# Mutating a minibinder against a Bacteriovoracales GST N-terminal domain-containing protein

Target sequence: MKLIGSTTSPFVRKVILVLEELGIPYELEQVRSLTPDGAKKIGEYNAARRIPILETEDGSIFDSTIICEYLLEKQGKQLDVHTKLALRLIDELCDSCIILFQQKLWECDTKWESKFSKVQYERVQSILDSLEKKVDKGGLHQLEKDWLLCVLDWLTFRDVFNWKKGHLALENFYESLKDRERYQKSAPRI

Starting binder, 66 residues: GPVFVIGPDEGAEDIRLNIEAIVDSVVENDSPIALEFLKEFQKYKLLRRITQEVLEEKGLEDLLDR

Backbone model:
């Protein structure tokens, strides 16, 4: 299988970790979305013009969560509804953090002082508080660990905000996992 | 004009590396579409700023005059 993506994306990393967990051989094709060749390539795959994209025998599949669901179903793996809800919550966390990061990067709201940014930040804190309790209690599915690690490592890599403040269980979770072999190959890098 | 996408997780360093590659394509390959992309980037404050920084570092301030 060919995975079209980047080496910095938490969304691409989710797919890599699923492929590796399932033992599925893949090739990462890096694409530079701002270049003429990269923009043309991504635009040929889907109208949303987004990575990751997985080329399979069943066609091209996009959206990181749909790709992961496709891979799991093809391997006969079933997730219970509570695991799916937990994974969805982690996706919501990632999406809101991306929005906040974009507000700073494009100088739309560098201090997150607008009502829009404050709502996003409050959602992020609410989700982090919920995950803090869940991680402290234990019992996360391996995919929940992987996807949570992807978001926290990306937040650290981009220095988006201090997510460790008030979240000791999440900090301990992250520090205990980030350097394990499972997470080294796919770690965000420029 | 040219159509492009910025990965939502990509930061200023990622953008800078992409712009450096585009500038190299103009200089080394005389690529008209790479030049067209750089000119389109001038419409966006962030991309304009990073493009200017790259051009100044490479001594290519006049590249967009082509």
């Amino acid at each position: 299988m060919k995975l079209i993506g980047s080496t910095t994306s938490p969304f691409v990393r989710k797919v890599i970790l699923v492929l590796e967990e399932l033992g599925i051989p893949y090739e990462l094709e890096q694409v530079r979305s701002l270049t003429p060749d990269g923009a043309k390539k991504i635009g040929e795959y889907n109208a949303a013009r987004r990575i990751p994209i997985l080329e399979t025998e069943d066609g091209s599949i996009f959206d990181s969560t749909i790709i992961c669901e496709y891979l799991l179903e093809k391997q006969g793996k079933q997730l219970d509804v509570h695991t799916k809800l937990a994974l969805r919550l982690i996706d919501e966390l990632c999406d809101s953090c991306i929005i906040l990061f974009q507000q700073k990067l494009w100088e739309c709201d560098t201090k997150w002082e607008s009502k829009f940014s404050k709502v996003q930040y409050e959602r992020v804190q609410s989700i982090l508080d919920s995950l803090e309790k869940k991680v402290d209690k234990g019992g996360l599915h391996q995919l929940e660990k992987d996807w949570l690690l992807c978001v926290l490592d990306w937040l650290t890599f981009r220095d988006v905000f201090n997510w460790k403040k008030g979240h000791l269980a999440l900090e301990n979770f992250y520090e205990s996992l980030k350097d394990r072999e499972r997470y080294q190959k796919s770690a965000p890098r420029i | 004009g040219p159509v492009f996408v910025i990965g939502p997780d990509e930061g200023a360093e990622d953008i800078r590396l992409n712009i450096e590659a585009i500038v190299d394509s103009v200089v080394e390959n005389d690529s008209p579409i790479a030049l067209e992309f750089l000119k389109e980037f001038q419409k966006y404050k962030l991309l304009r700023r990073i493009t200017q920084e790259v051009l100044e570092e490479k001594g290519l301030e006049d590249l967009l005059d082509r």

The binder's N-terminal loop reaches target Ser9, Pro10 and Trp154. Its first two helices meet the target's Arg32 to Ala39 stretch, and its third lies against target Leu105, Trp106 and Glu107. All structures and outcomes here are computed, with no binding measurements behind them.

The parent sequence is the best design so far. Residues belong to the binder unless marked as the target's.

## 1. Val5Leu/Phe41Ile

What Val5Leu/Phe41Ile produces is weaker predicted binding. In the loop, Leu5 loses valine's backbone hydrogen bond to target Ser33 and its packing against target Arg49. In helix 2, Ile41 gives up the ring's contact with target Leu34. Either loss could be responsible, and neither mutation is kept.

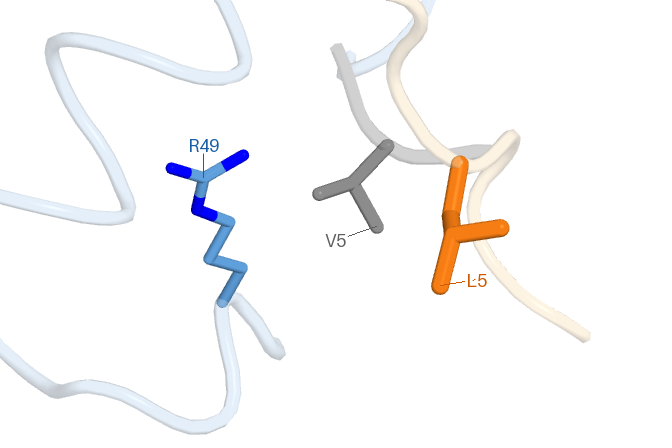
Val5Leu beside target Arg49, with the old side chain gray, the new one orange and the target blue. These views use one predicted model apiece and draw its polar contacts as dashes; the text goes by what most predictions agree on, which may be fewer bonds.

## 2. Asp14Ser/Asn18Lys

In the Asp14Ser/Asn18Lys variant, modelled binding is far weaker than in the parent sequence. Originally, Asp14 in helix 1 hydrogen-bonds to target Thr8 and pairs with target Arg158, while Asn18 rests against target Arg32 and Leu34. The variant cannot be placed reliably, but a more positive helix plausibly suits these arginines poorly.

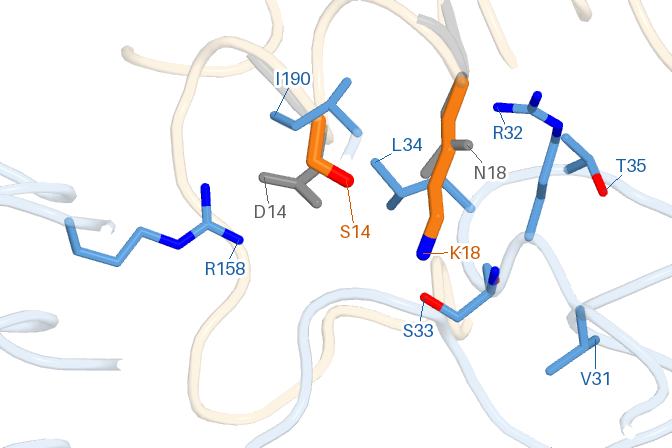
Asp14Ser/Asn18Lys laid onto the earlier pose, near target Arg32, Leu34 and Arg158.

## 3. Ile33Asn

With Ile33Asn, predicted binding comes out about equal to that of the parent sequence. Both side chains touch target Pro36 from helix 2, suggesting that this contact tolerates a polar residue. Ile33 stays.

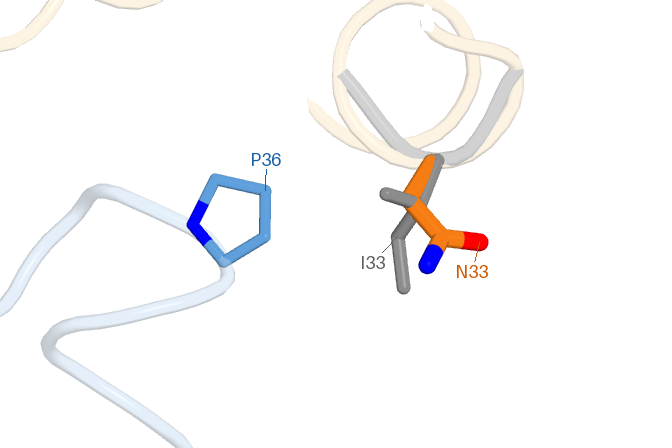
Ile33Asn beside target Pro36.

## 4. Pro8Thr/Glu10Ala

The prediction for Pro8Thr/Glu10Ala is reduced affinity. Loop position 8 trades a backbone hydrogen bond to target Gln102 for contact with target Arg50, while position 10 remains peripheral. The binder shifts, and Phe4 and Ile6 leave target Leu34. Proline's rigidity may help shape the loop, though its effect is not isolated.

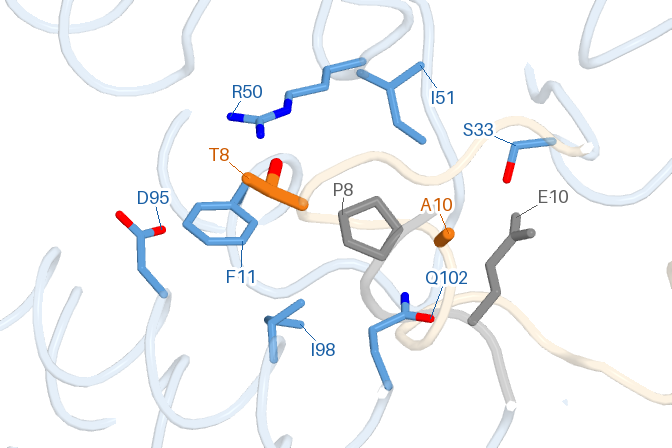
Pro8Thr/Glu10Ala with target Ser33, Arg50, Ile98 and Gln102.

## 5. Ile22Val

What Ile22Val does to computed binding is improve it. The shorter helix 1 side chain still meets target Thr35, and Asn18 gains hydrogen bonds to the backbone of target Ser33 and Leu34. Less bulk may let the helix settle closer. This design becomes the parent sequence.

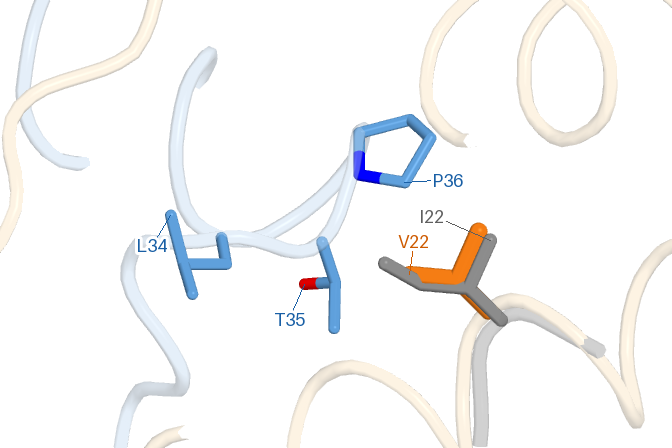
Ile22Val with target Leu34, Thr35 and Pro36.

## 6. Ile6Glu/Asn18Phe

Once Ile6Glu/Asn18Phe is introduced, the design is predicted to bind far more weakly. The binder moves, and loop position 6 leaves target Leu34 and Trp106, hydrogen-bonding to target Ser64 but sitting near the like charge of target Asp63. Phe18 touches target Leu34 yet cannot supply asparagine's hydrogen bonds. Both changes plausibly contribute.

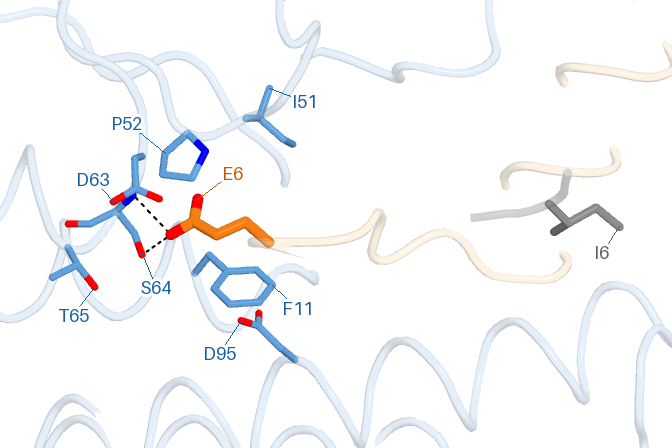
Ile6Glu near target Phe11, Asp63 and Ser64, with the old binder laid onto the new pose.

## 7. Asp9Ala/Phe41Val

Asp9Ala/Phe41Val produces weaker modelled binding. In the loop, Ala9 preserves aspartate's packing and its backbone hydrogen bonds to target Trp154 and Arg158. Val41 loses target Leu34, as does Ile6, and Asn18 loses its hydrogen bonds to the target backbone. The contacts point toward position 41, without excluding a cost from removing the charge.

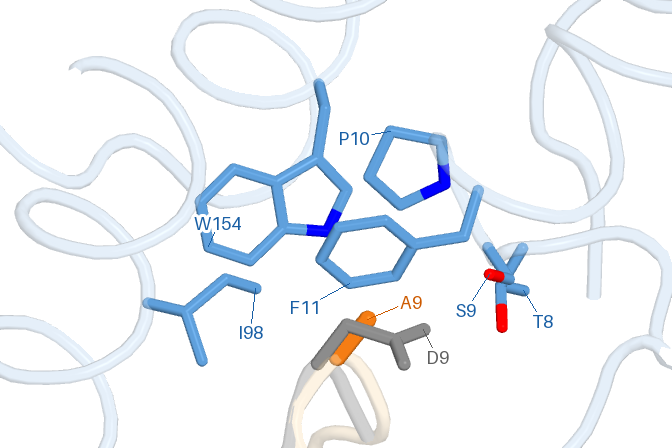
Asp9Ala among target Ser9, Pro10 and Trp154.

## 8. Leu46Phe/Leu47Arg

In the Leu46Phe/Leu47Arg variant, the predicted hold on the target is much weaker than in the parent sequence. In helix 3, Phe46 retains contact with target Leu105 and Trp106, whereas Arg47 loses leucine's packing against that tryptophan. Exchanging a hydrophobic contact for a flexible, charged side chain seems the likelier cause.

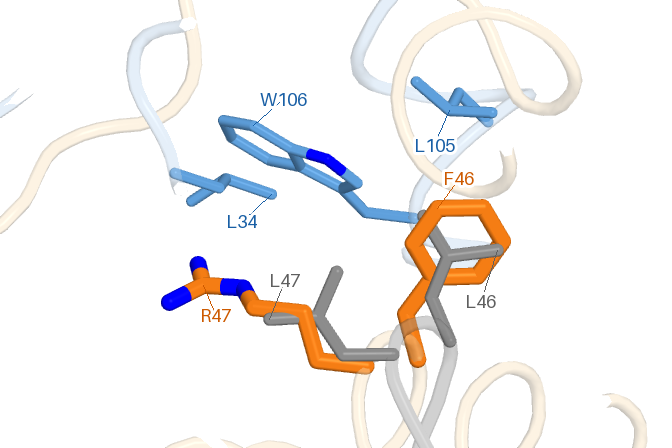
Leu46Phe/Leu47Arg with target Leu34, Leu105 and Trp106.

## 9. Asp9Glu/Val22Ala

With Asp9Glu/Val22Ala, computed binding comes out weaker than for the parent sequence. The longer Glu9 adds a hydrogen bond to target Ser9 and reaches target Phe11, but Ala22 only grazes target Thr35. Alanine may be too small, though crowding by glutamate is also possible.

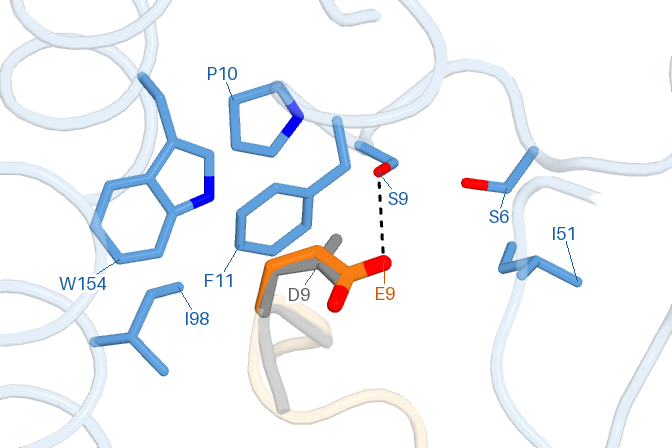
Asp9Glu among target Ser9, Pro10, Phe11 and Trp154.

## 10. Ala12Glu/Ala21Glu

Ala12Glu/Ala21Glu is predicted to be affinity-enhancing. Both sit in helix 1. Where Ala21 scarcely reaches the target, Glu21 forms a salt bridge with target Arg32 and lies against target Thr35. Glu12, like alanine, only brushes target Leu105. The new charge pair probably explains the gain, despite a lost bridge between binder Arg49 and target Glu107. Both mutations are carried forward.

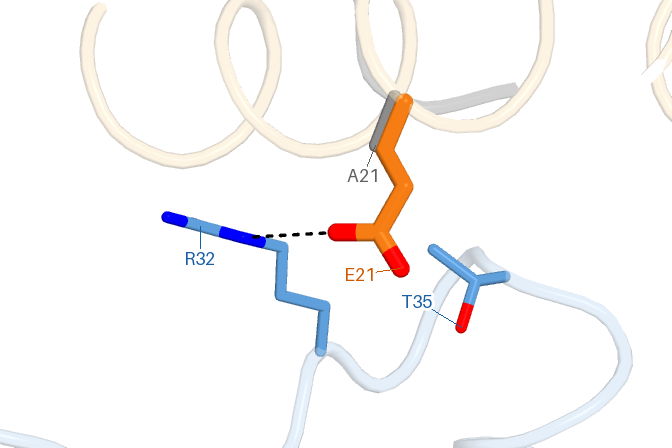
Ala21Glu with target Arg32 and Thr35.

## 11. Gly7Val/Ala34Ser

Relative to the parent sequence, Gly7Val/Ala34Ser improves modelled binding. Val7 gives the loop a hydrophobic contact with target Ile51 that glycine cannot make, and Val5 gains a backbone-to-backbone hydrogen bond with target Ser33. Position 34 in helix 2 hardly meets target Pro36 before or after, so valine is the more likely contributor. Both mutations join the parent sequence.

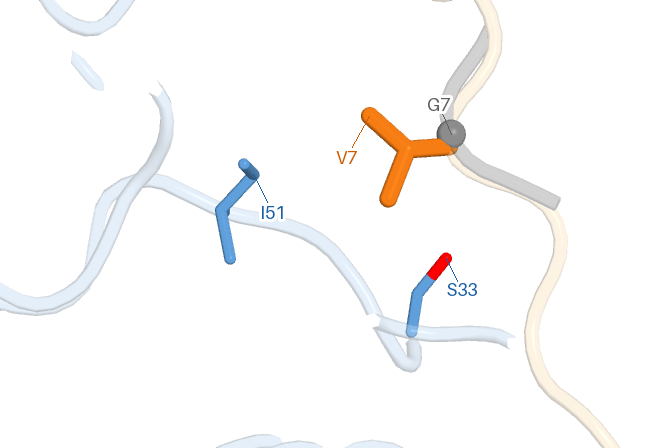
Gly7Val with target Ser33 and Ile51.

## 12. Phe4Lys/Phe37Arg

Once Phe4Lys/Phe37Arg is introduced, the design becomes a far weaker binder in the prediction. Loop position 4 leaves target Leu34 and puts a positive charge near target Arg49. In helix 2, Phe37 covers target Leu34, Thr35, Pro36 and Ala39; Arg37 keeps only the proline packing, adding a hydrogen bond to the leucine's backbone. This largely nonpolar patch appears to prefer the rings.

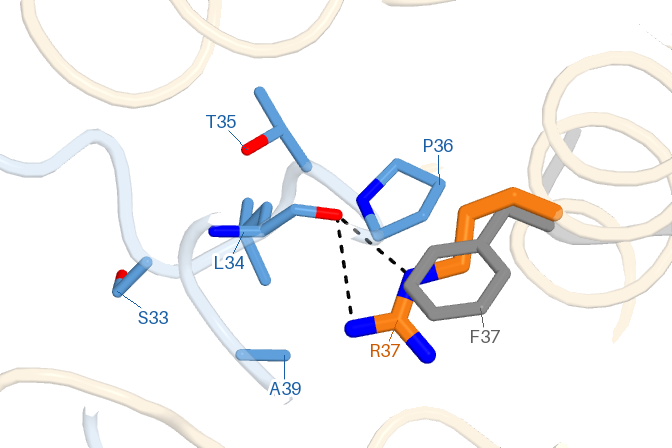
Phe37Arg with target Leu34, Thr35, Pro36 and Ala39.

## 13. Val5Phe/Pro8Thr

What Val5Phe/Pro8Thr produces is weaker computed binding. Phe5 still touches target Arg49 but loses valine's packing against target Ser33, Ala39 and Ile42, suggesting that the ring is too bulky. Thr8 replaces proline's packing against target Ile98 and Gln102 with a backbone hydrogen bond to the latter. Either mutation could carry the cost.

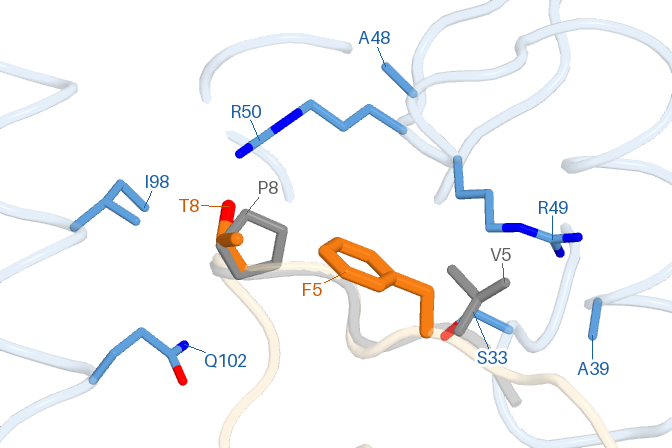
Val5Phe/Pro8Thr with target Ser33, Ala39, Arg49, Ile98 and Gln102.

## 14. Phe41Leu

In the Phe41Leu variant, predicted binding is far weaker than in the parent sequence. Leucine, like isoleucine and valine earlier, makes no lasting contact with target Leu34, and Pro8 also loses its packing. This single mutation isolates position 41: hydrophobicity alone seems insufficient without the ring's reach.

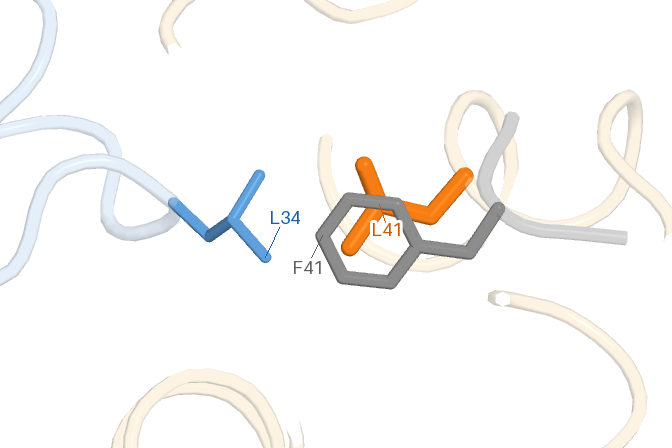
Phe41Leu beside target Leu34.

## 15. Val7Gly/Phe37Tyr

With Val7Gly/Phe37Tyr, modelled binding comes out weaker than for the parent sequence. Restoring glycine removes the contact with target Ile51, and Val5 loses its gains from design 11. Tyr37 keeps most of phenylalanine's contacts but misses target Ala39. This supports a role for Val7, although the added hydroxyl may also matter.

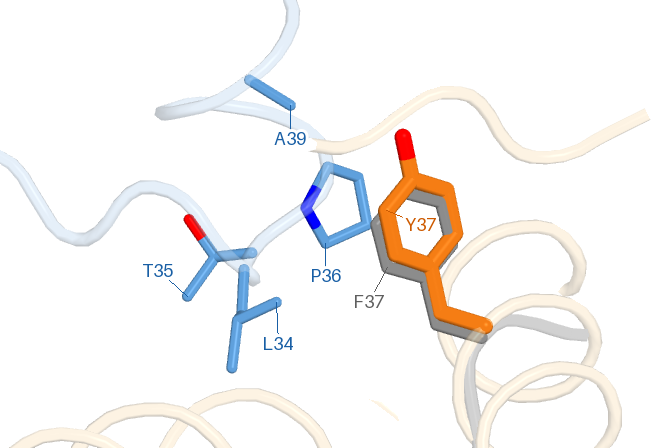
Phe37Tyr with target Leu34, Thr35, Pro36 and Ala39.

## 16. Asn18Glu/Val22Ile

Asn18Glu/Val22Ile is predicted to be strongly affinity-reducing. Glu18 retains asparagine's contacts with target Arg32, Ser33 and Leu34, and Ile22 touches target Leu34 as well as Thr35. Isoleucine reverses the favorable mutation of design 5, but the local contacts do not explain so large a drop.

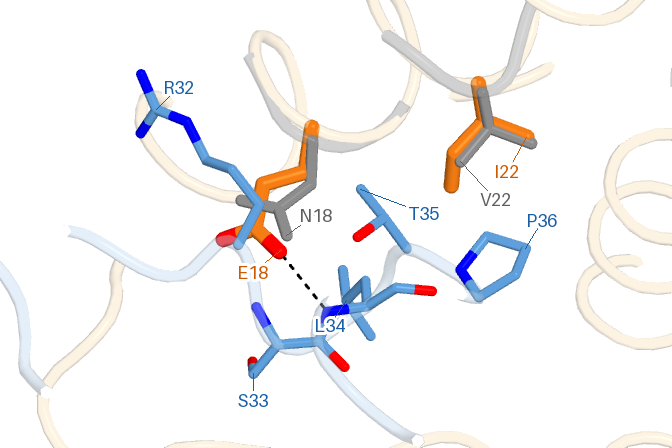
Asn18Glu/Val22Ile along target Arg32 to Pro36.

## 17. Val5Gln/Ile6Tyr

What Val5Gln/Ile6Tyr does to expected binding is reduce it. Gln5 preserves valine's contacts, while Tyr6 stays against target Trp106 and adds hydrogen bonds to it and to target Gln102. However, Pro8 comes away from target Ile98 and Gln102. The new bonds may not repay that loss and the cost of burying polar groups.

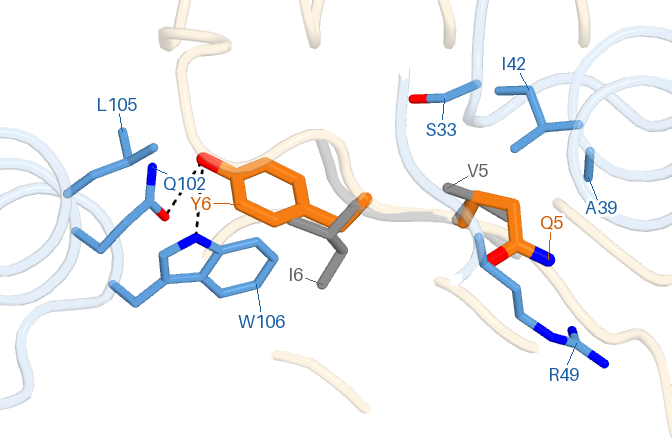
Val5Gln/Ile6Tyr with target Ser33, Ile42, Arg49, Gln102 and Trp106.

## The resulting binder

Design 11 is the best overall, with far stronger predicted binding than the start. It carries Gly7Val/Ala12Glu/Ala21Glu/Ile22Val/Ala34Ser.

Final sequence: GPVFVIVPDEGEEDIRLNIEEVVDSVVENDSPISLEFLKEFQKYKLLRRITQEVLEEKGLEDLLDR

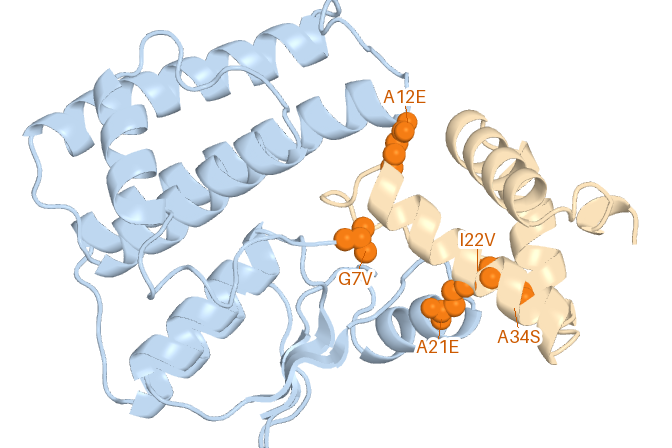
The final complex, with the target pale blue, the binder pale orange and side chains that differ from the start as orange spheres.

## What this target wants

The predictions favor aromatic cover around target Leu34 from Phe4, Phe37 and Phe41, with the clearest evidence for Phe41. In the loop they favor nonpolar Val5, Ile6, Val7 and Pro8, and in helix 3 a leucine at position 47 against target Trp106.

Along helix 1, they favor acids at positions 14 and 21 facing target Arg158 and Arg32, a neutral Asn18 bonding to the target backbone, and a valine-sized residue at position 22 against target Thr35. Position 33 tolerates asparagine.

They disfavor smaller aliphatic replacements for Phe41. On the less certain evidence of paired mutations, they also argue against larger residues at position 5, positive charge at positions 4, 18, 37 and 47, and negative charge at positions 6 and 18.